The target is an HxlR family transcriptional regulator from Actinomycetes, possibly just one domain of it: MRDPVRRAMEICPIEVGVAVAGGDWKMTTVSKLAPGPLRFGELQREVGPVSAKTLTRQLRALETDGVVIRTVYAEVPPRVTYELTEAGMALADIADQLGSWGKKYVGDPADSELRSG

The starting design is a 90-residue minibinder: DDDDDEDDEEEEEEAAAESAEARIKRIASIIRELLAMKKIIKKLIKIVKKMPNTPETKQAIKDLKKILKKVERALKKYRRELRKAKRRSN

Folding the sequences together gives this model.
Amino acid sequence: MRDPVRRAMEICPIEVGVAVAGGDWKMTTVSKLAPGPLRFGELQREVGPVSAKTLTRQLRALETDGVVIRTVYAEVPPRVTYELTEAGMALADIADQLGSWGKKYVGDPADSELRSG
Amino acid sequence: DDDDDEDDEEEEEEAAAESAEARIKRIASIIRELLAMKKIIKKLIKIVKKMPNTPETKQAIKDLKKILKKVERALKKYRRELRKAKRRSN
């Protein structure tokens, strides 16, 4: 645990700070949408312990920035999905690599002991 | 007394009829997001450079520079798209 890279990165939270504009859960939300469209409940489960209020705020910000598209299918019952734009896909790739960078060099405290080799 | 499902096409058509000004603003917003990511990556590189120069810190910087290249490629693409969108708005 004497890793100077990990210590310095603790003051720069990579996964949170990589999100566009530094909003709460932005990077995680973008990363979870990369495989394909998700409904709100599915996305909330994928993102983790985020409140519905916070996730809604993040999705609105991402939509305003042209990163996410919210689609309402006028069906019965209505179906609402969120998916990345083309730009959102490019951002997701970058966000995933920065997140992987953070895990590799900073580590998750819960997973730092599970060295796989 | 027809069903109204076919009348909903007007709403989708209006959503697809984005103005040139709106398209320019969206592309500019994407560029701003990429610039924010670039700033974060450059800040991380500076932080790691202040650490002891080890093979691990060297590799961490190399990995960040690789990601930075992807951001710069995306910026080049969307700056080109912005110029195209501005030209079409004439």
């Amino acid at each position: 645990m004497r890793d100077p890279v990990r210590r310095a990165m603790e003051i720069c939270p990579i996964e949170v700070g990589v999100a566009v504009a530094g909003g709460d859960w932005k990077m995680t939300t973008v990363s979870k949408l990369a495989p394909g469209p998700l409904r709100f409940g599915e996305l909330q489960r994928e993102v983790g312990p985020v409140s519905a209020k916070t996730l809604t705020r993040q999705l609105r910000a991402l939509e305003t920035d042209g990163v996410v598209i919210r689609t309402v299918y006028a069906e019965v019952p209505p179906r609402v999905t969120y998916e990345l734009t083309e730009a959102g896909m490019a951002l997701a790739d970058i966000a995933d690599q920065l997140g992987s960078w953070g895990k590799k060099y900073v580590g998750d405290p819960a997973d730092s002991e599970l060295r796989s080799g | 007394d027809d069903d109204d499902d076919e009348d909903d096409e007007e709403e989708e058509e209006e959503a697809a009829a984005e103005s040139a000004e709106a398209r320019i603003k969206r592309i500019a917003s994407i560029i701003r997001e990429l610039l924010a990511m670039k700033k974060i990556i450059k800040k991380l590189i500076k932080i790691v450079k202040k650490m002891p120069n080890t093979p691990e810190t060297k590799q961490a910087i190399k990995d960040l520079k690789k990601i930075l290249k992807k951001v710069e490629r995306a910026l080049k693409k969307y700056r080109r798209e912005l110029r195209k969108a501005k030209r079409r708005s004439n």

The binder lays two helices across a largely helical site. Its first helix runs from the target's Asp65 over Leu91, Ile94 and Leu98 to Trp101. Its second runs back from the target's Tyr105 and Lys104, past Gln97 and Asp93, to Glu86. The middle of the site is hydrophobic, with charged residues around the rim.

All structures and effects here are computed, coming from a structure prediction model and its assessment of the interface, with nothing measured. Each mutant is built on, and compared with, the best design so far, called the baseline.

## Mutant 1: E14Y+E56K

The binder's Glu14 has no steady contact with the target. Glu56, in the second helix, rests against the target's Tyr105 and lies near the similarly charged Asp3.

The mutant is a better predicted binder and becomes the baseline. Lys56 keeps the Tyr105 contact, Tyr14 makes no lasting contact, and the pose shifts. Relief of charge repulsion is a plausible reason, though the two changes are not tested separately.

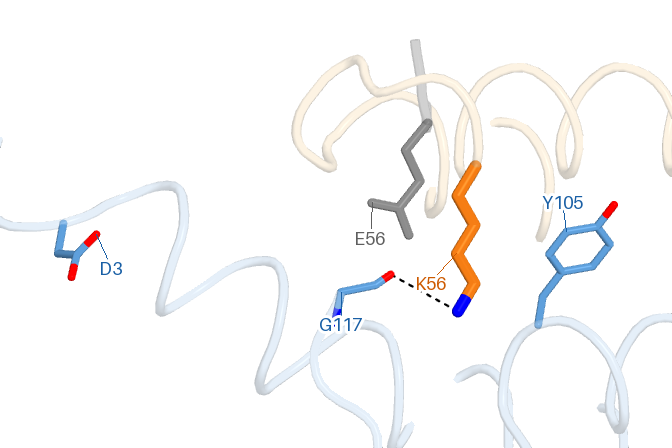
E56K near the target's Asp3 and Tyr105, with the old side chain in gray, the new one in orange and target residues in blue. In every panel, a dashed line is a polar contact in that particular model; a bond that most other predictions lack is treated as absent in the text.

## Mutant 2: A60V

The binder's Ala60, in the second helix, packs against the target's Trp101 and Tyr105, and a backbone hydrogen bond links it to Trp101.

Predicted affinity decreases sharply, and the model cannot place the binder with confidence. Valine adds just two methyl groups, which suggests there is very little spare room against these rings.

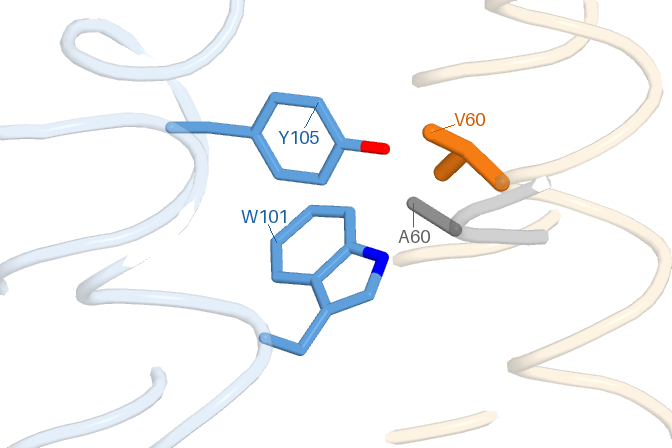
A60V with the target's Trp101 and Tyr105.

## Mutant 3: A74Y

Farther along the second helix, the binder's Ala74 only grazes the target's Ile94.

Predicted affinity increases, and Tyr74 joins the baseline. It packs against the target's Ala90 and Ile94 and hydrogen bonds to Asp93. The nearby binder residues Lys70, Lys77 and Tyr78 also pick up contacts. The ring probably covers hydrophobic surface that alanine is too short to reach.

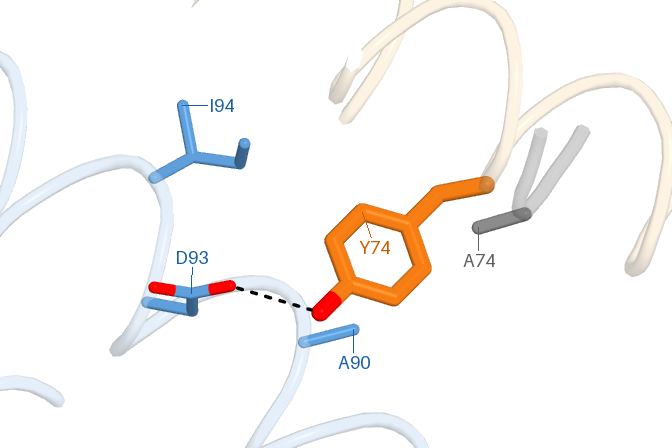
A74Y with the target's Ala90, Asp93 and Ile94.

## Mutant 4: M37Y+P52L+A60V+I67Y

In the binder's first helix, Met37 touches the target's Met27, Ile94 and Ala95. The loop residue Pro52 has no steady partner, Ala60 sits against the target's Trp101 and Tyr105, and Ile67 meets its Gln97 and Leu98.

This is a much poorer predicted binder, with no reliable pose. A60V does as much on its own, so we learn little about the other three changes.

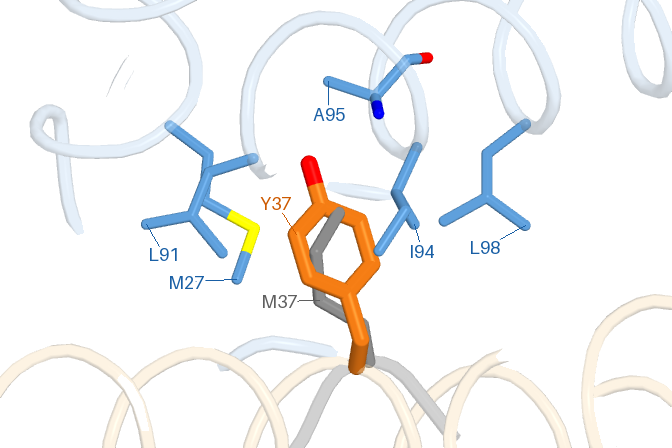
M37Y with the target's Met27, Ile94 and Ala95.

## Mutant 5: R26Y+A60G

The binder's Arg26, in the first helix, lies against the target's Asp65 and Gly66. Ala60 contacts the target's Trp101 and Tyr105.

Predicted affinity decreases. Tyr26 touches only Gly66, while Gly60 keeps the backbone hydrogen bond but loses the packing on both rings. Either loss could be responsible.

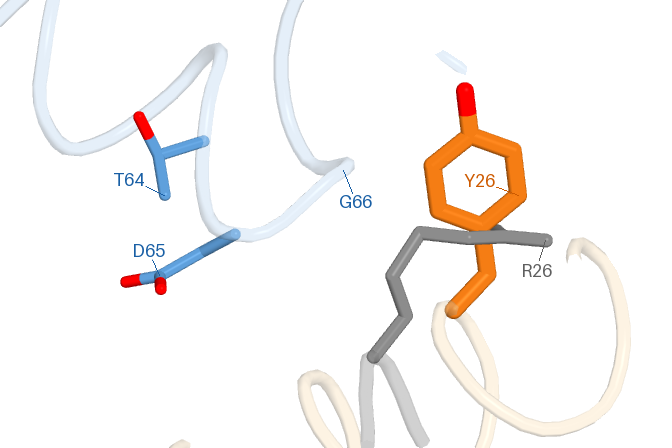
R26Y with the target's Thr64, Asp65 and Gly66.

## Mutant 6: I40M

Ile40, in the binder's first helix, rests on the target's Ala19.

Predicted affinity is about the same, and the baseline stays. Met40 makes the same contact, and the binder's Ile47 gains one with the target's Glu15. Either hydrophobic side chain seems to serve here.

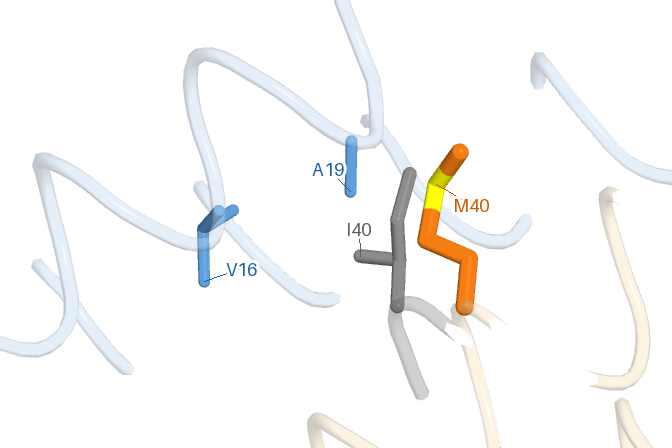
I40M with the target's Val16 and Ala19.

## Mutant 7: Y74F

The binder's Tyr74 covers the target's Ala90 and Ile94 and hydrogen bonds to Asp93. Phenylalanine is the same ring without the hydroxyl.

Predicted affinity hardly moves, so tyrosine stays. Phe74 keeps both packing contacts and gives up the hydrogen bond. The benefit at this position therefore appears to come mainly from the ring.

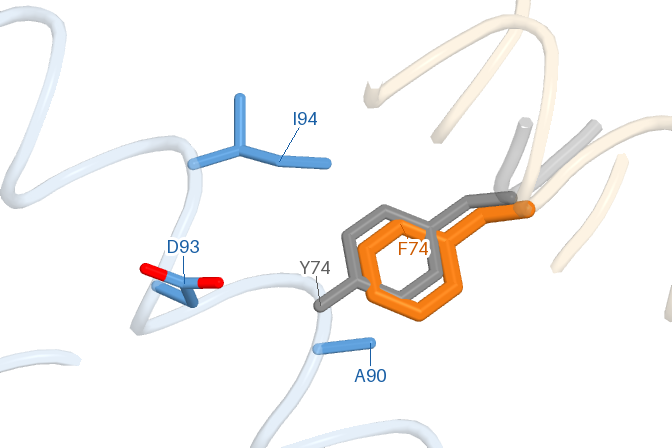
Y74F with the target's Ala90, Asp93 and Ile94.

## Mutant 8: D63Y

Asp63, in the binder's second helix, touches the target's Tyr105 and hydrogen bonds to it.

The mutant is a poorer predicted binder. Tyr63 packs against the target's Trp101 and Tyr105, but the hydrogen bond is gone. Extra aromatic contact apparently cannot replace a short acidic side chain here.

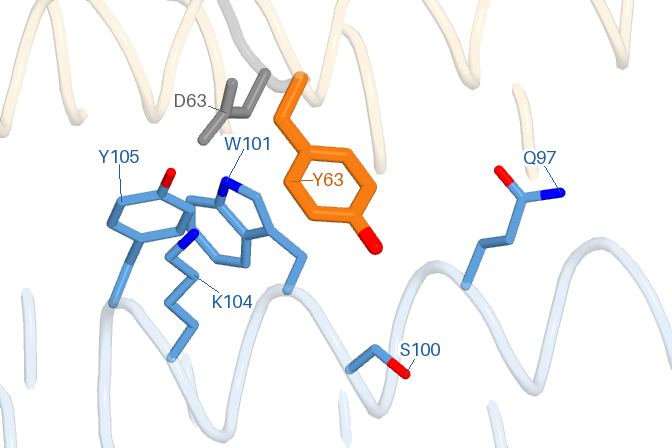
D63Y with the target's Trp101, Lys104 and Tyr105.

## Mutant 9: M37S+D63E

The binder's Met37 reaches the target's Met27, Ile94 and Ala95, and Asp63 hydrogen bonds to the target's Tyr105.

Predicted affinity decreases. Glu63 keeps its hydrogen bond and forms a salt bridge with the target's Lys104, whereas Ser37 scarcely reaches Ile94. Lost hydrophobic packing at 37 is the likelier cause, although neither change is tested alone.

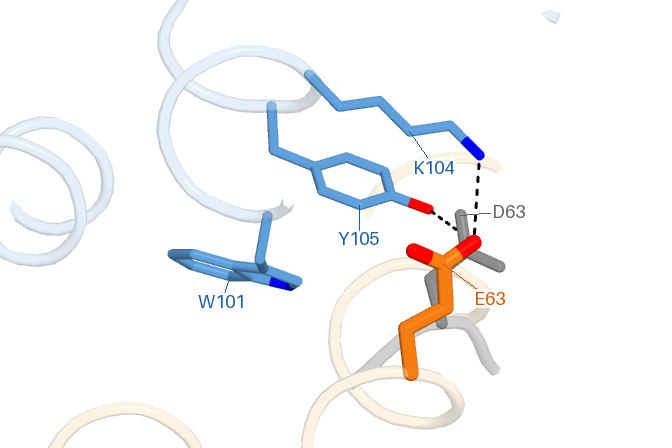
D63E with the target's Trp101, Lys104 and Tyr105.

## Mutant 10: R26V+L34Y+A60L+L64A

The binder's Arg26 touches the target's Asp65 and Gly66, and Leu34 touches its Leu91. Ala60 and Leu64 both meet the target's Trp101, with Ala60 also against Tyr105.

Predicted affinity decreases greatly, and the binder takes a different pose. Val26 now meets the target's Pro4, Tyr34 its Ala8, Met9 and Cys12, and Leu60 its Ala19, while Ala64 has no steady partner. Crowding at 60 and lost packing at 64 may both disfavor the original arrangement.

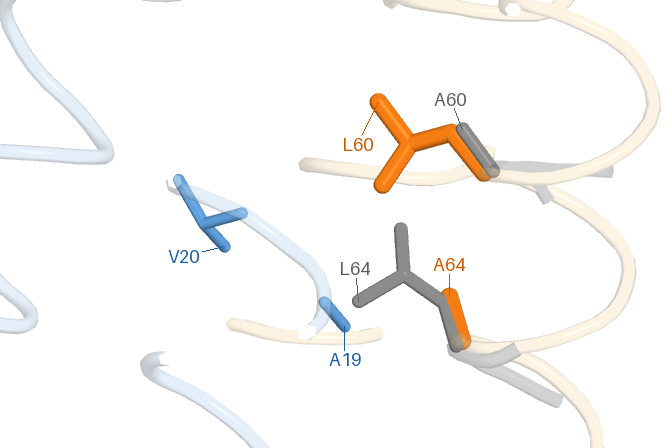
A60L and L64A with the target's Ala19 and Val20, the baseline binder overlaid on the mutant's pose.

## Mutant 11: R26W+E33D+K43R+I67A

The binder's Arg26 lies on the target's Asp65 and Gly66. Glu33 forms a salt bridge with the target's Lys26 and touches Leu91, but sits near the acidic Asp65. Lys43 pairs with the target's Glu15, and Ile67 packs against its Gln97 and Leu98.

The result is a far poorer predicted binder, with no trustworthy pose. Shortening Ile67 could leave a gap in the hydrophobic middle, but any of the four changes may contribute.

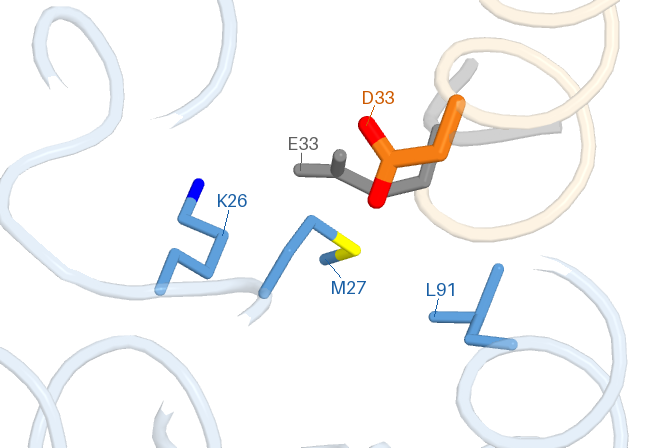
E33D with the target's Lys26, Met27 and Leu91, the mutant overlaid on the baseline's pose.

## Mutant 12: M37R+L64S

The binder's Met37 contacts the target's Met27, Ile94 and Ala95, and Leu64 leans on the target's Trp101.

Predicted affinity decreases steeply. Arg37 still touches Met27 and Ile94, Ser64 hydrogen bonds to Trp101, and the binder's Ile67 now reaches that ring too. Burying charged or polar groups means stripping water from them, a cost these contacts probably fail to repay.

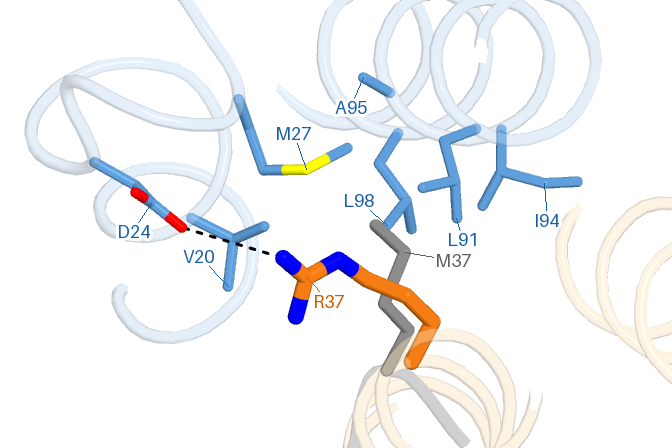
M37R with the target's Met27, Ile94 and Ala95.

## Mutant 13: K43R

Lys43, in the binder's first helix, forms a salt bridge with the target's Glu15.

Predicted affinity is essentially unchanged, and lysine stays. Arg43 makes no steady contact, while the binder's Lys56 gains one with the target's Leu114. The salt bridge seems dispensable, as ion pairs exposed to water often are.

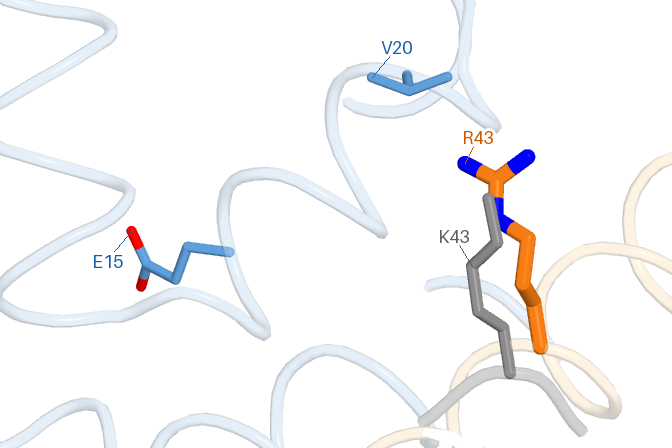
K43R with the target's Glu15 and Val20.

## Mutant 14: I47F+L64W

The binder's Ile47, late in the first helix, just brushes the target's Ile11, Cys12 and Glu15. Leu64 packs against the target's Trp101.

This mutant is a much poorer predicted binder, and its placement is uncertain. Tryptophan may be too bulky for the space beside Trp101, though Phe47 could also interfere.

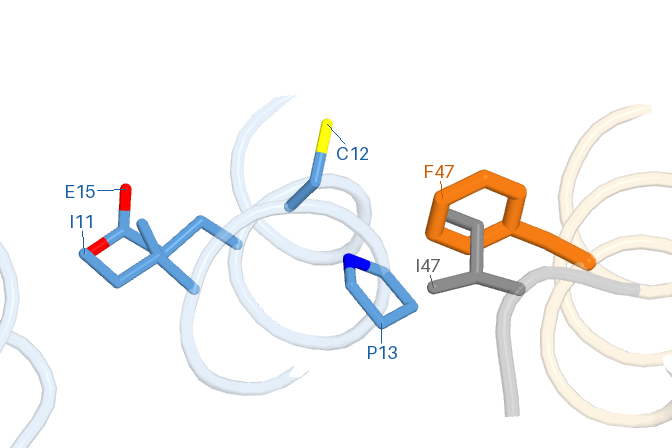
I47F with the target's Ile11, Cys12 and Glu15.

## Mutant 15: R26L+S29L

The binder's Arg26 touches the target's Asp65 and Gly66. One helical turn away, Ser29 hydrogen bonds to the same aspartate.

Predicted affinity decreases by a wide margin. Leu26 touches only Gly66, and Leu29 lies against Asp65 without a hydrogen bond. Surrounding a carboxylate with hydrocarbon in place of polar partners is a likely penalty, though the share of each change is unknown.

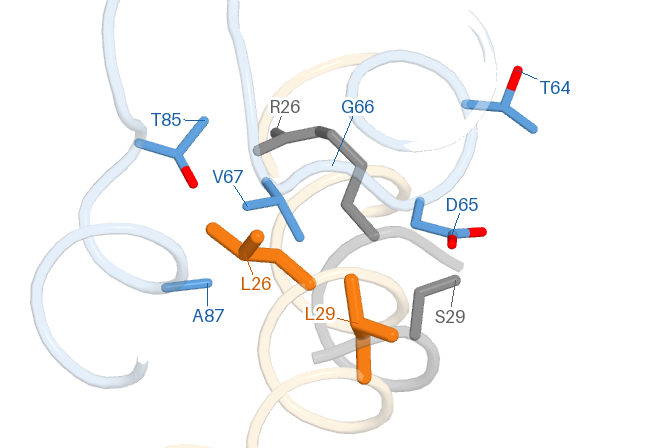
R26L and S29L with the target's Asp65 and Gly66.

## Mutant 16: E12L+E33Y+T57S+Q59E

The binder's Glu12 and Thr57 have no steady target contacts. Glu33 pairs with the target's Lys26 and touches Leu91, close to the negative charge of Asp65. Gln59 has a backbone hydrogen bond with the target's Tyr105.

The mutant is a better predicted binder, and all four changes enter the baseline. Tyr33 packs against the target's Lys26, Met27, Asp65, Val67 and Leu91, and hydrogen bonds to Asp65. Glu59 forms a salt bridge with the target's Lys104 and touches Tyr105. Leu12 and Ser57 make no lasting contact, while the binder's Met51 gains one with the target's Leu114.

Tyr33 plausibly helps by replacing repulsion with packing and a hydrogen bond, and Glu59 by complementing a positive charge, but neither is tested alone.

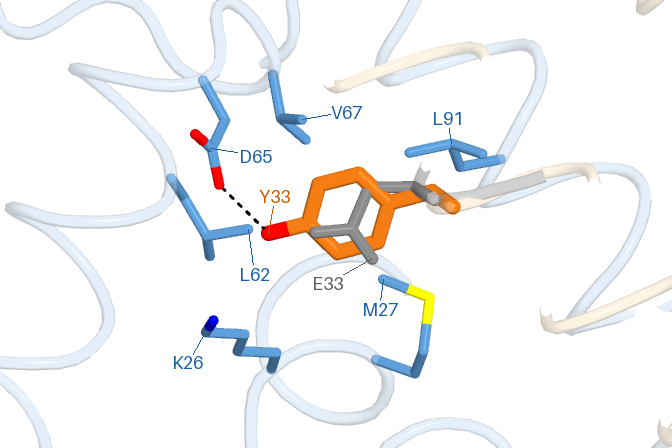
E33Y with the target's Lys26, Met27, Asp65, Val67 and Leu91.

## Mutant 17: M37I+I41F+A60T+V71L

The binder's Met37 now contacts the target's Val20, Leu91, Ile94 and Ala95. Ile41 meets the target's Leu98, Ala60 its Trp101 and Tyr105, and Val71 its Ile94.

Predicted affinity decreases heavily. Phe41, Thr60 and Leu71 keep their partners, but Ile37 only skims Leu91 and Ile94. Elsewhere, the binder's Val48 loses the target's Trp101 and Ile67 trades Leu98 for Trp101. Threonine branches like valine, so crowding at 60 is one suspect, and thinner packing at 37 is another.

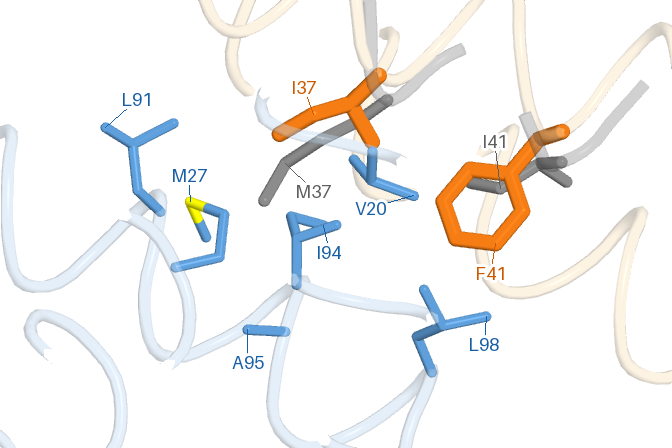
M37I and I41F with the target's Leu91, Ile94 and Leu98.

## Mutant 18: A60G

The binder's Ala60 still sits against the target's Trp101 and Tyr105, with its backbone hydrogen bond to Trp101.

With glycine, the design is a poorer predicted binder. The hydrogen bond survives, but the packing on both rings disappears, as does the contact between the binder's Met51 and the target's Leu114. Alanine's methyl seems to fill a space that glycine leaves empty and valine overfills, and glycine also tends to destabilize helices. This change could account for the decrease in mutant 5.

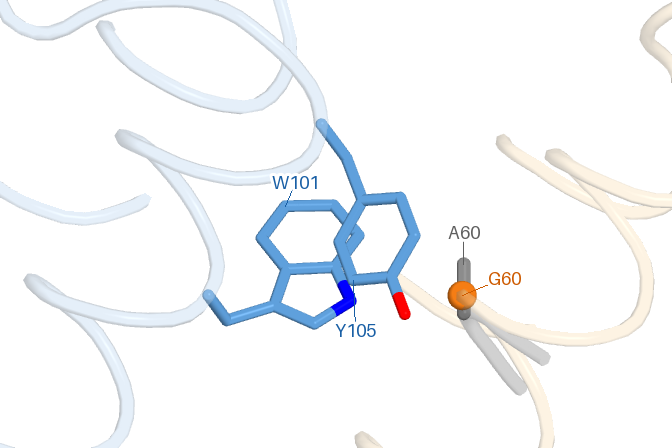
A60G with the target's Trp101 and Tyr105.

## Mutant 19: R26Y+M37L

The binder's Arg26 touches the target's Asp65 and Gly66, and Met37 contacts its Val20, Leu91, Ile94 and Ala95.

Predicted affinity stays about level, and the baseline is kept. Tyr26 retains both contacts, and Leu37 packs against the target's Met27 and Ile94. Both changes appear tolerated, unless their effects cancel.

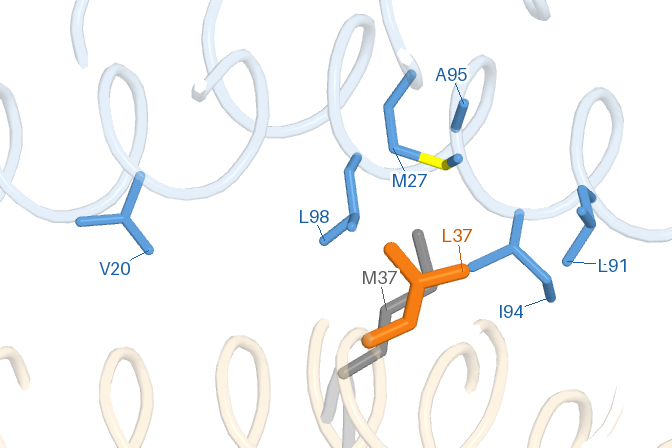
M37L with the target's Val20, Met27, Leu91 and Ile94.

## What this target wants

The best design is mutant 16, which carries E12L+E14Y+E33Y+E56K+T57S+Q59E+A74Y and is a far better predicted binder than the start: DDDDDEDDEEELEYAAAESAEARIKRIASIIRYLLAMKKIIKKLIKIVKKMPNTPKSKEAIKDLKKILKKVERYLKKYRRELRKAKRRSN

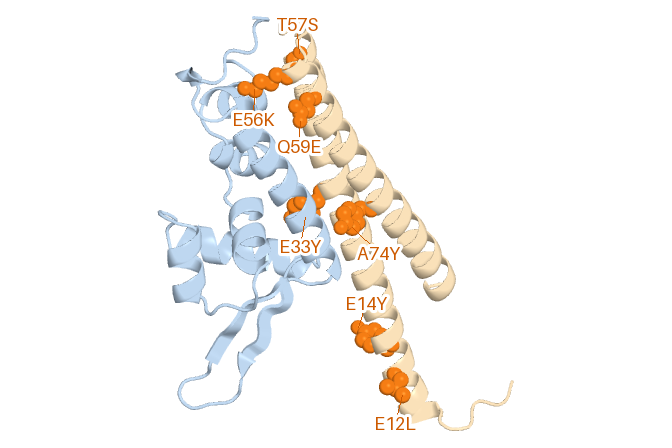
The whole final complex, with the target in pale blue, the binder in pale orange and the side chains that differ from the start as orange spheres.

The predictions favor a closely fitted hydrophobic middle. The binder's Leu34, Met37, Ile41, Ile67 and Val71 cover the target's Leu91, Ile94 and Leu98, while Leu44, Val48, Ala60 and Leu64 surround Trp101. The clearest preferences, each shown by single changes, are alanine at binder position 60, an aromatic ring at 74, and aspartate over tyrosine at 63. Evidence from combined changes points to methionine or leucine at 37 and to keeping leucine at 64.

At the rim, the predictions favor chemistry that complements the target's charges. The best design offers Ser29 and Tyr33 as hydrogen bond partners for the target's Asp65, Glu59 and Asp63 for its Lys104 and Tyr105, Lys70 for its Asp93, and Lys77 for its Glu86. The acids at binder positions 33 and 56, which lay near target aspartates, are gone, though each was replaced alongside other changes.

The predictions argue against growing or shrinking the binder's Ala60, putting polar or charged side chains at 37 and 64, and placing leucines at both 26 and 29. Added bulk pays off most clearly at 74, where the original side chain falls short of a hydrophobic surface.